Designing a minibinder against UgpC

The binder covers a surface of helices, strands and loops on UgpC, the ATP-binding protein of a bacterial sn-glycerol-3-phosphate importer, where nonpolar side chains lie among polar and charged ones. Everything said here about structures and binding comes from computed predictions, not measurements.

Target: MSLEISDVSLRASKRLLIDKLSLSVAPGEIASIMGPSGCGKSTLLAWLCGALPEGITGSGTVMLAGERISDRPMEQRGIGLLFQDDLLFPHMNVENNLAFGLPAGLSRSERQHRIQNALRAAQLEGYDKHAPSQLSGGQRARISLMRTLLAEPKALLLDEPFSKLDAHLRGQVREFVFTTIQQRNIPALLVTHDRQDCPERIITLETNDTVSVKND

Starting binder, 67 residues: NPFNPLIRMEIKGDIATLFIRSLDTGELYDKKRYPITQAMLYLAALLPGVKFEEYKKDGYKYIVIRK

The two are predicted to dock like this:
């Protein structure tokens, strides 16, 4: 189940942010996009997940698992997003935060089973009733990833996912995220401006109305 | 459902403010401000496995409700 991006062009008003970008991300692969602020990295992610704001236009196609998703509303694309801030609700304990990510239509026993599996994968068994304020930044990041994966996305987008972590936590959280993506065998696209966040393939965007691709 | 947050987004120019409340009590427990593209990504990051309803009145644009 690959993510295929074809001839994507994004324009904010009169500024061309991205011009005819094409790339393919294989299952379990993490492709990285680098570029300076304002070059269109987050705008590309917004277009891919169907969240492009008014005032920005986009063209091109997105295929995921052999299906065209670029004309679907965001809730129907099957894309998970790991945002730069964690998204844990402070009034809900860890168990309830994880439950927020679950798809509809599951029995209570299935919900509980999946929540416990997510806790085990995050190495946080026994934290069910803890508040998010009782977690370290690294623990919060792991729970945030597991909540996103409980929706069973077919692709994962990562928008500066490590930028808010203290330096000593970044390496451990990066390893957890990358290992988990590879184990789930889903395509992932990582946006960052820190080269240390880039595991393998790097695509560099430019800000001068031209997109150039630079492979490592 | 006690898990249902109420999230409203107010857009002024190119900045969006997200108000995260408890649906049960109406208590505000988080307020976040982002450039509009980042705010849309915030909403997108919450939507897999949830339902949201677009609401355009008095500066609000989106409401995210877990089903």
């Amino acid at each position: 189940m690959s993510l295929e991006i074809s001839d994507v062009s994004l324009r904010a008003s009169k500024r061309l942010l991205i011009d005819k970008l094409s790339l393919s991300v294989a299952p379990g692969e993490i492709a990285s996009i680098m570029g300076p602020s304002g070059c269109g990295k987050s705008t590309l992610l917004a277009w891919l997940c169907g969240a492009l704001p008014e005032g920005i236009t986009g063209s091109g196609t997105v295929m995921l698992a052999g299906e065209r998703i670029s004309d679907r509303p965001m809730e129907q694309r099957g894309i998970g997003l790991l945002f730069q801030d964690d998204l844990l609700f402070p009034h809900m304990n860890v168990e309830n935060n994880l439950a927020f990510g679950l798809p509809a239509g599951l029995s209570r026993s299935e919900r509980q089973h999946r929540i416990q599996n997510a806790l085990r994968a995050a190495q946080l068994e026994g934290y069910d009733k803890h508040a998010p304020s009782q977690l370290s930044g690294g623990q919060r990041a792991r729970i945030s990833l597991m909540r996103t994966l409980l929706a069973e996305p077919k692709a994962l987008l990562l928008d500066e996912p490590f930028s808010k972590l203290d330096a000593h936590l970044r390496g451990q959280v990066r390893e957890f995220v990358f290992t988990t993506i590879q184990q789930r065998n889903i395509p992932a696209l990582l946006v960052t401006h820190d080269r240390q966040d880039c595991p393998e393939r790097i695509i560099t965007l430019e800000t001068n109305d031209t997109v150039s691709v630079k492979n490592d | 459902n006690p898990f249902n947050p109420l999230i409203r987004m107010e857009i002024k120019g190119d900045i969006a403010t997200l108000f995260i409340r408890s649906l049960d009590t109406g208590e505000l427990y988080d307020k976040k401000r982002y450039p509009i593209t980042q705010a849309m990504l915030y909403l997108a990051a919450l939507l897999p496995g949830v339902k949201f309803e677009e609401y355009k009145k008095d500066g609000y644009k989106y409401i995210v409700i877990r089903k």

Each trial mutates the incumbent, the best design so far, and is compared with it. Mutations are always in the binder.

1. What does L46->E do in the binder's helix? Result: It is predicted to diminish binding sharply. Leucine rests against target L87 and F89, whereas glutamate yields no reliable model of the complex. Burying a charge against these nonpolar residues is probably costly.

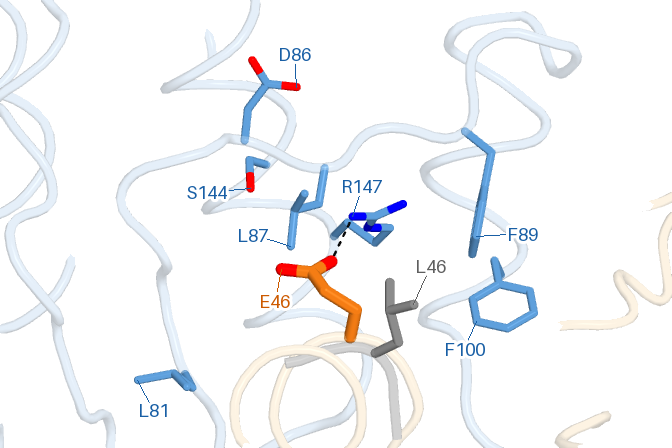
L46->E near target L87, F89 and R147, with the old side chain gray, the new one orange and target residues blue. Dashes in these pictures mark polar contacts in a single prediction; the discussion ignores those that don't recur across predictions.

2. How does the loop mutation F3->S fare? Result: Predicted binding is essentially unchanged, so the incumbent stays. Contacts with target M92 and N96 give way to a backbone hydrogen bond to target H91. The ring seems dispensable, perhaps because binder P2 now reaches target N96.

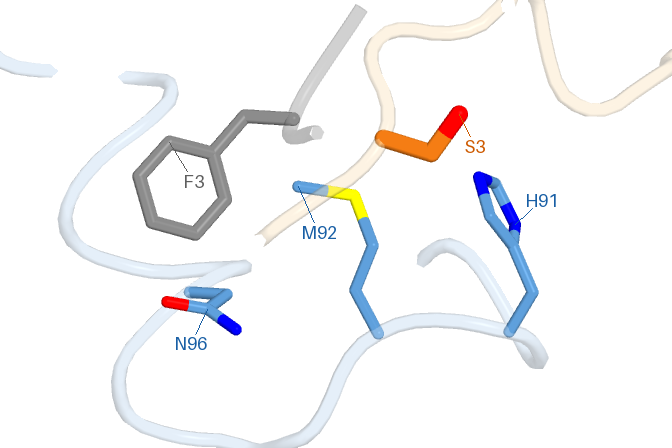
F3->S with target H91, M92 and N96.

3. What follows from L41->Y in the helix? Result: The mutation is predicted to diminish binding greatly. Leucine nestles among target S42, L45, A46, L81 and F83. Tyrosine hydrogen-bonds to target D159 but leaves S42 and L45, and binder Q38 loses its bond to S42. The ring may be too bulky here.

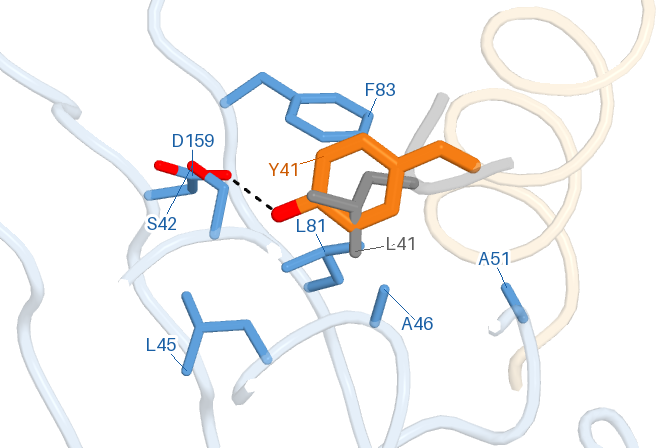
L41->Y among target S42, L45, A46, L81, F83 and D159.

4. What about F3->M? Result: This is predicted to boost binding and becomes the incumbent. Like serine, methionine allows a backbone hydrogen bond to target H91, but it also lies against H91 and retains phenylalanine's contact with target M92. A flexible nonpolar chain plausibly offers both benefits.

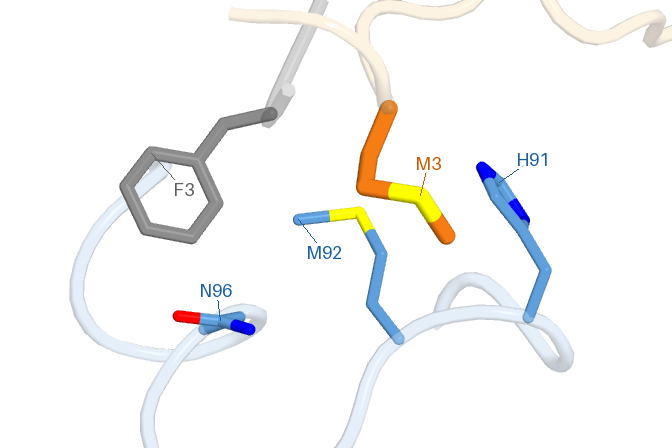
F3->M with target H91, M92 and N96.

5. What happens with L46->R? Result: Predicted binding diminishes steeply. Arginine still touches target L87 and F89 but brings a positive charge near target R147. Since glutamate also fares badly, this site probably disfavors charge of either sign.

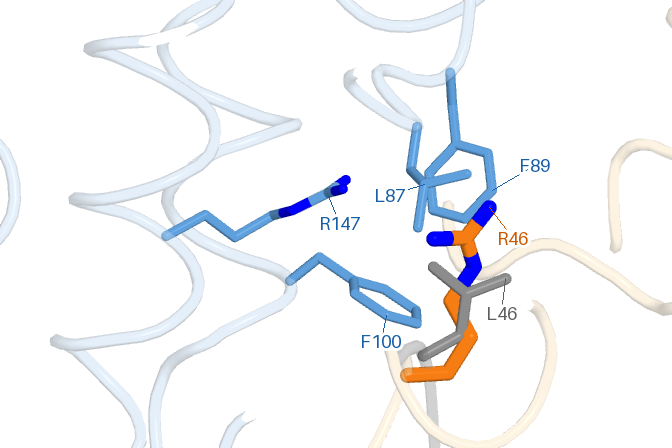
L46->R beside target L87, F89 and R147.

6. How does A45->Y affect the helix's fit? Result: It is predicted to diminish binding. Tyrosine keeps alanine's contact with target L81, adds L87 and hydrogen-bonds to S144 and R147. However, binder L41 and Y42 leave target F83, and binder A44 leaves target M74, suggesting that the ring displaces the helix.

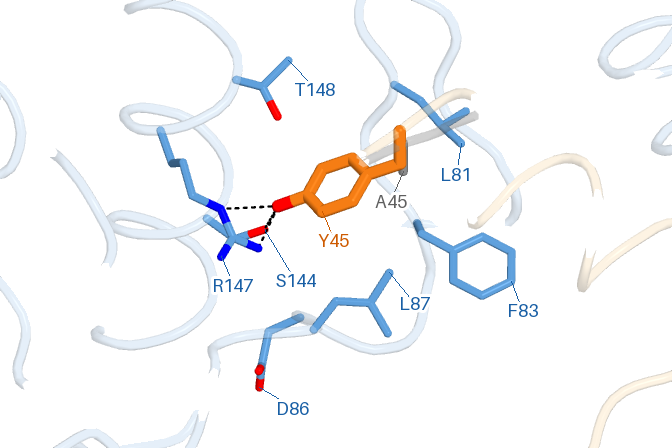
A45->Y near target L81, L87, S144 and R147.

7. What is the effect of L41->S? Result: The change is predicted to diminish binding, though less than tyrosine. Serine hydrogen-bonds to the target's A46 backbone and touches F83, but gives up S42, L45 and L81. A medium-sized nonpolar side chain seems to fill this pocket best.

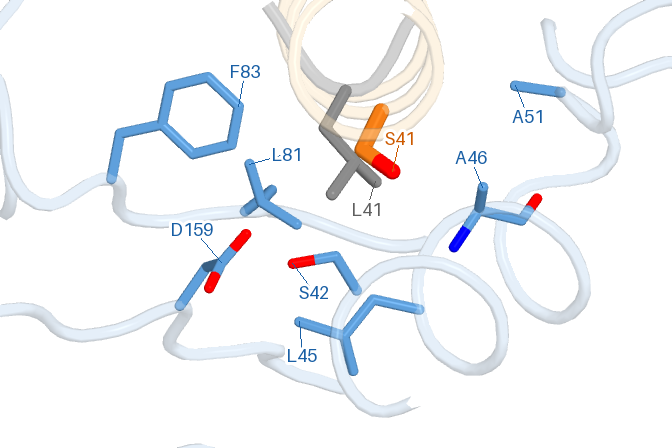
L41->S among target S42, L45, A46, L81 and F83.

8. What comes of M40->V, also in the helix? Result: It is predicted to diminish binding severely. Methionine spans target A51 and P53, while valine reaches only A51. Lost reach may combine with valine's weaker preference for helices.

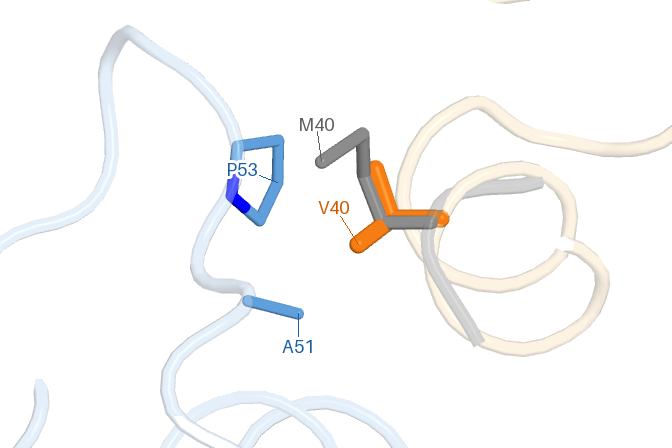
M40->V with target A51 and P53.

9. Does Q38->E in the helix matter? Result: Predicted binding holds about level, and glutamine stays. Glutamate trades hydrogen bonds to target S42 and D159 for one to Q84, while remaining against F83. The polar partners appear interchangeable.

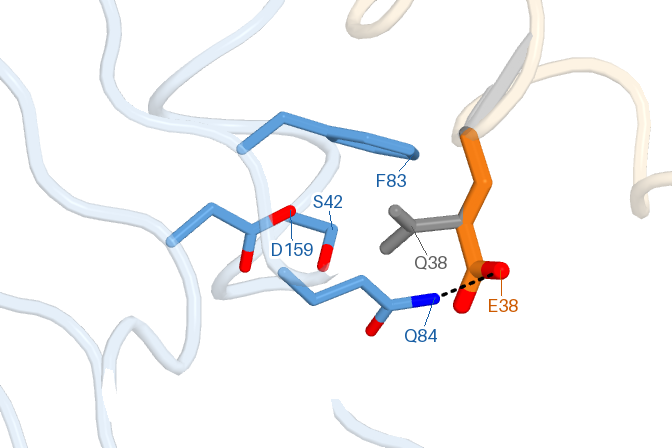
Q38->E with target S42, F83, Q84 and D159.

10. How do the strand mutations K32->F and Y34->Q fare? Result: Together they are predicted to diminish binding drastically, and no dependable binding arrangement emerges. Binder K32 has no stable target contact, while Y34 touches target F83 and hydrogen-bonds to D85. Losing tyrosine is the likelier cause, but neither mutation is tested alone.

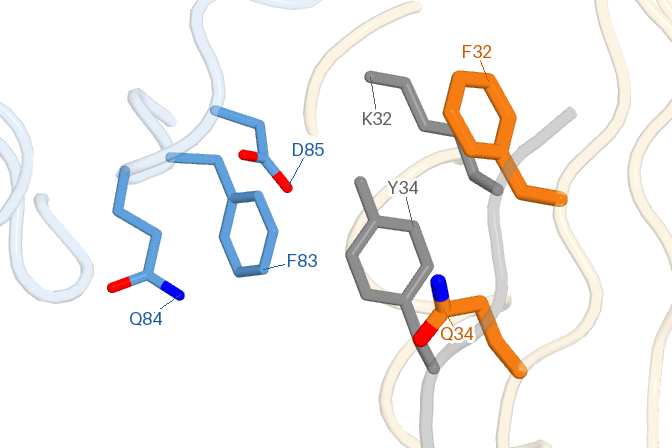
Y34->Q and K32->F with target F83, Q84 and D85.

11. What do the loop mutations P48->F and K67->R do? Result: The pair is predicted to boost binding, and both enter the incumbent. Proline only grazes target I79, whereas phenylalanine covers G78, I79, G80, A151 and P153. Arginine keeps lysine's hydrogen bond to the target's F100 backbone and adds one to A99, despite nearing positively charged R111. Either the added burial or the extra bond could be responsible.

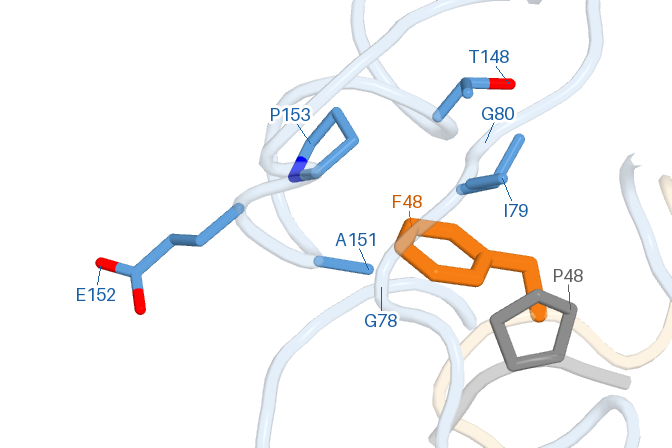
P48->F with target G78, I79, G80, A151 and P153.

12. What of Y29->K, in a strand, with F48->Y? Result: Predicted binding diminishes greatly. Lysine preserves the contact with target H91, but the new tyrosine loses target I79 and G80, and binder P2 loses its backbone bond to H91. The hydroxyl may suit this nonpolar site poorly, though lysine could share the blame.

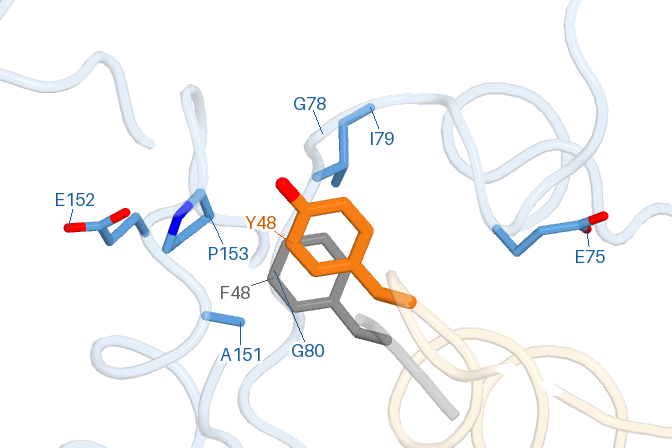
F48->Y with target G78, I79, G80, A151 and P153.

13. What happens with P2->I and P5->L near the N-terminus? Result: They are jointly predicted to boost binding and are carried forward. Isoleucine keeps the backbone bond to target H91 and adds side-chain packing against H91, M92 and N96. Leucine, in the first strand, extends from target F89 to F100. Both probably bury more surface than proline, though their shares are unknown.

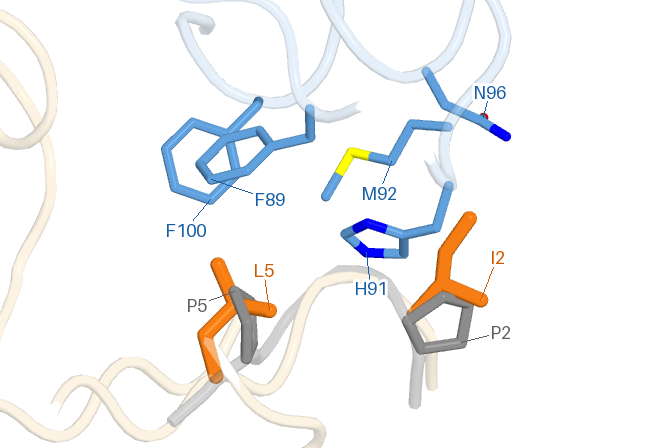
P2->I and P5->L with target F89, H91, M92, N96 and F100.

14. How does L47->F, at the helix's end, combine with loop mutation F52->L? Result: The combination is predicted to diminish binding. Position 47 touches target M74 more fully, while position 52 keeps M74 but loses E75. Binder I2, I20 and A45 also shed contacts, but the cause remains unclear.

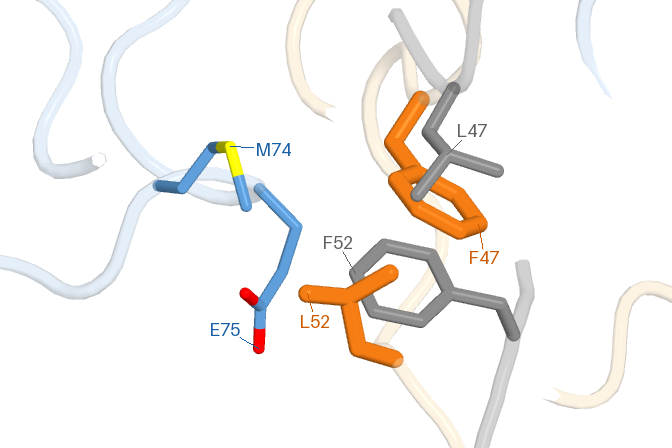
L47->F and F52->L with target M74 and E75.

15. What do Q38->L and L47->E bring? Result: Predicted binding barely moves, and the incumbent stands. Leucine keeps target F83 but forfeits the hydrogen bond to S42. Glutamate gains contact with target M74 and bonds to E75's backbone, while approaching its negative charge. Gains and losses may cancel. The contacts shed elsewhere match trial 14, so they hardly explain that decline.

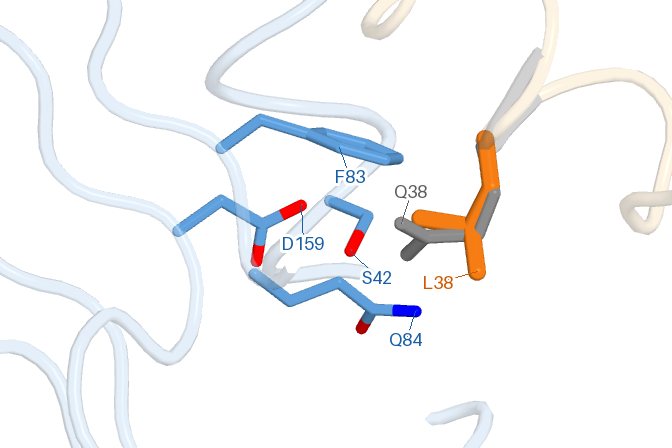
Q38->L with target S42, F83, Q84 and D159.

16. What follows from A45->W with F48->I? Result: These mutations are predicted to diminish binding. Tryptophan adds target F83, F89 and R147 and hydrogen-bonds to T148, but isoleucine loses G80, T148 and P153. Binder Y34 also loses its packing against target F83 and D85. Crowding at 45, thinner coverage at 48, or both may be responsible.

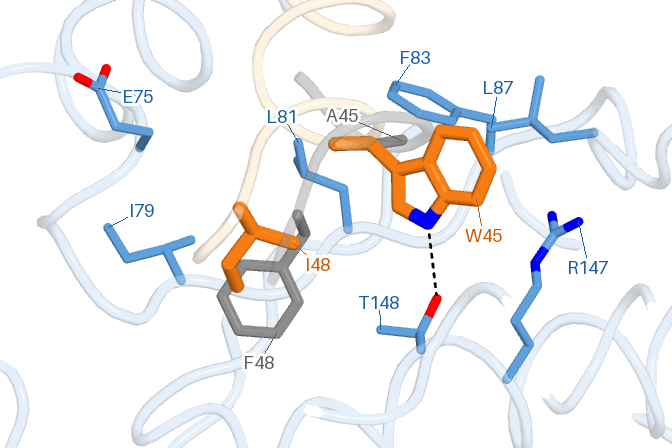
A45->W and F48->I with target I79, L81, F83, L87, R147 and T148.

17. How do Y29->D and the helix mutation I36->V fare? Result: The pair is predicted to diminish binding. Aspartate loses tyrosine's contact with target H91, while valine still touches target P53. Binder L46 also leaves target L87. The missing ring is a plausible cause, but its effect is not isolated.

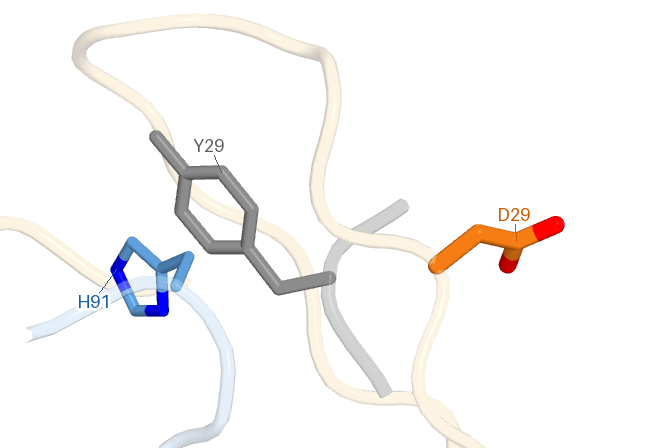
Y29->D with target H91.

The best design is the incumbent from trial 13, carrying P2->I, F3->M, P5->L, P48->F and K67->R. It is predicted to bind far better than the start, with a confidently modelled interface.

Final binder: NIMNLLIRMEIKGDIATLFIRSLDTGELYDKKRYPITQAMLYLAALLFGVKFEEYKKDGYKYIVIRR

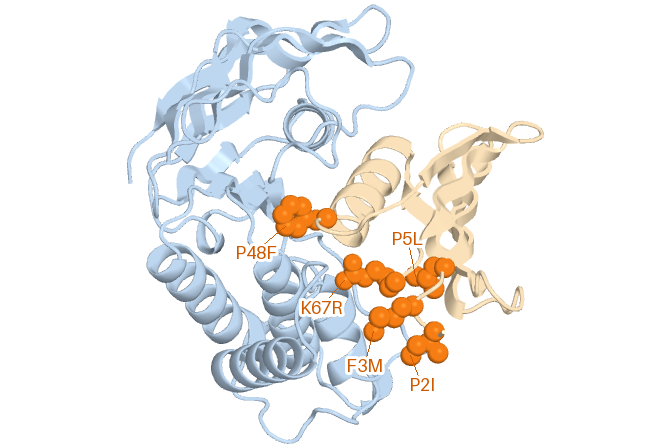
The final complex, with the target pale blue, the binder pale orange and side chains that differ from the start as orange spheres.

The predictions favor a closely fitted nonpolar helix face: binder M40 reaching target P53, L41 beside target L45 and F83, a small residue at 45, and L46 against target L87 and F89. Binder position 38 tolerates more variety.

Around the helix, they favor methionine at binder position 3. Evidence from paired mutations also supports I2 and L5 along the target's F89 to F100 surface, F48 over target G78 to G80, R67 at the target's backbone near F100, and retaining Y29 and Y34. They disfavor charge at 46, large rings at 41 or 45, and shorter side chains at 40 or 41, even where a replacement gains a hydrogen bond.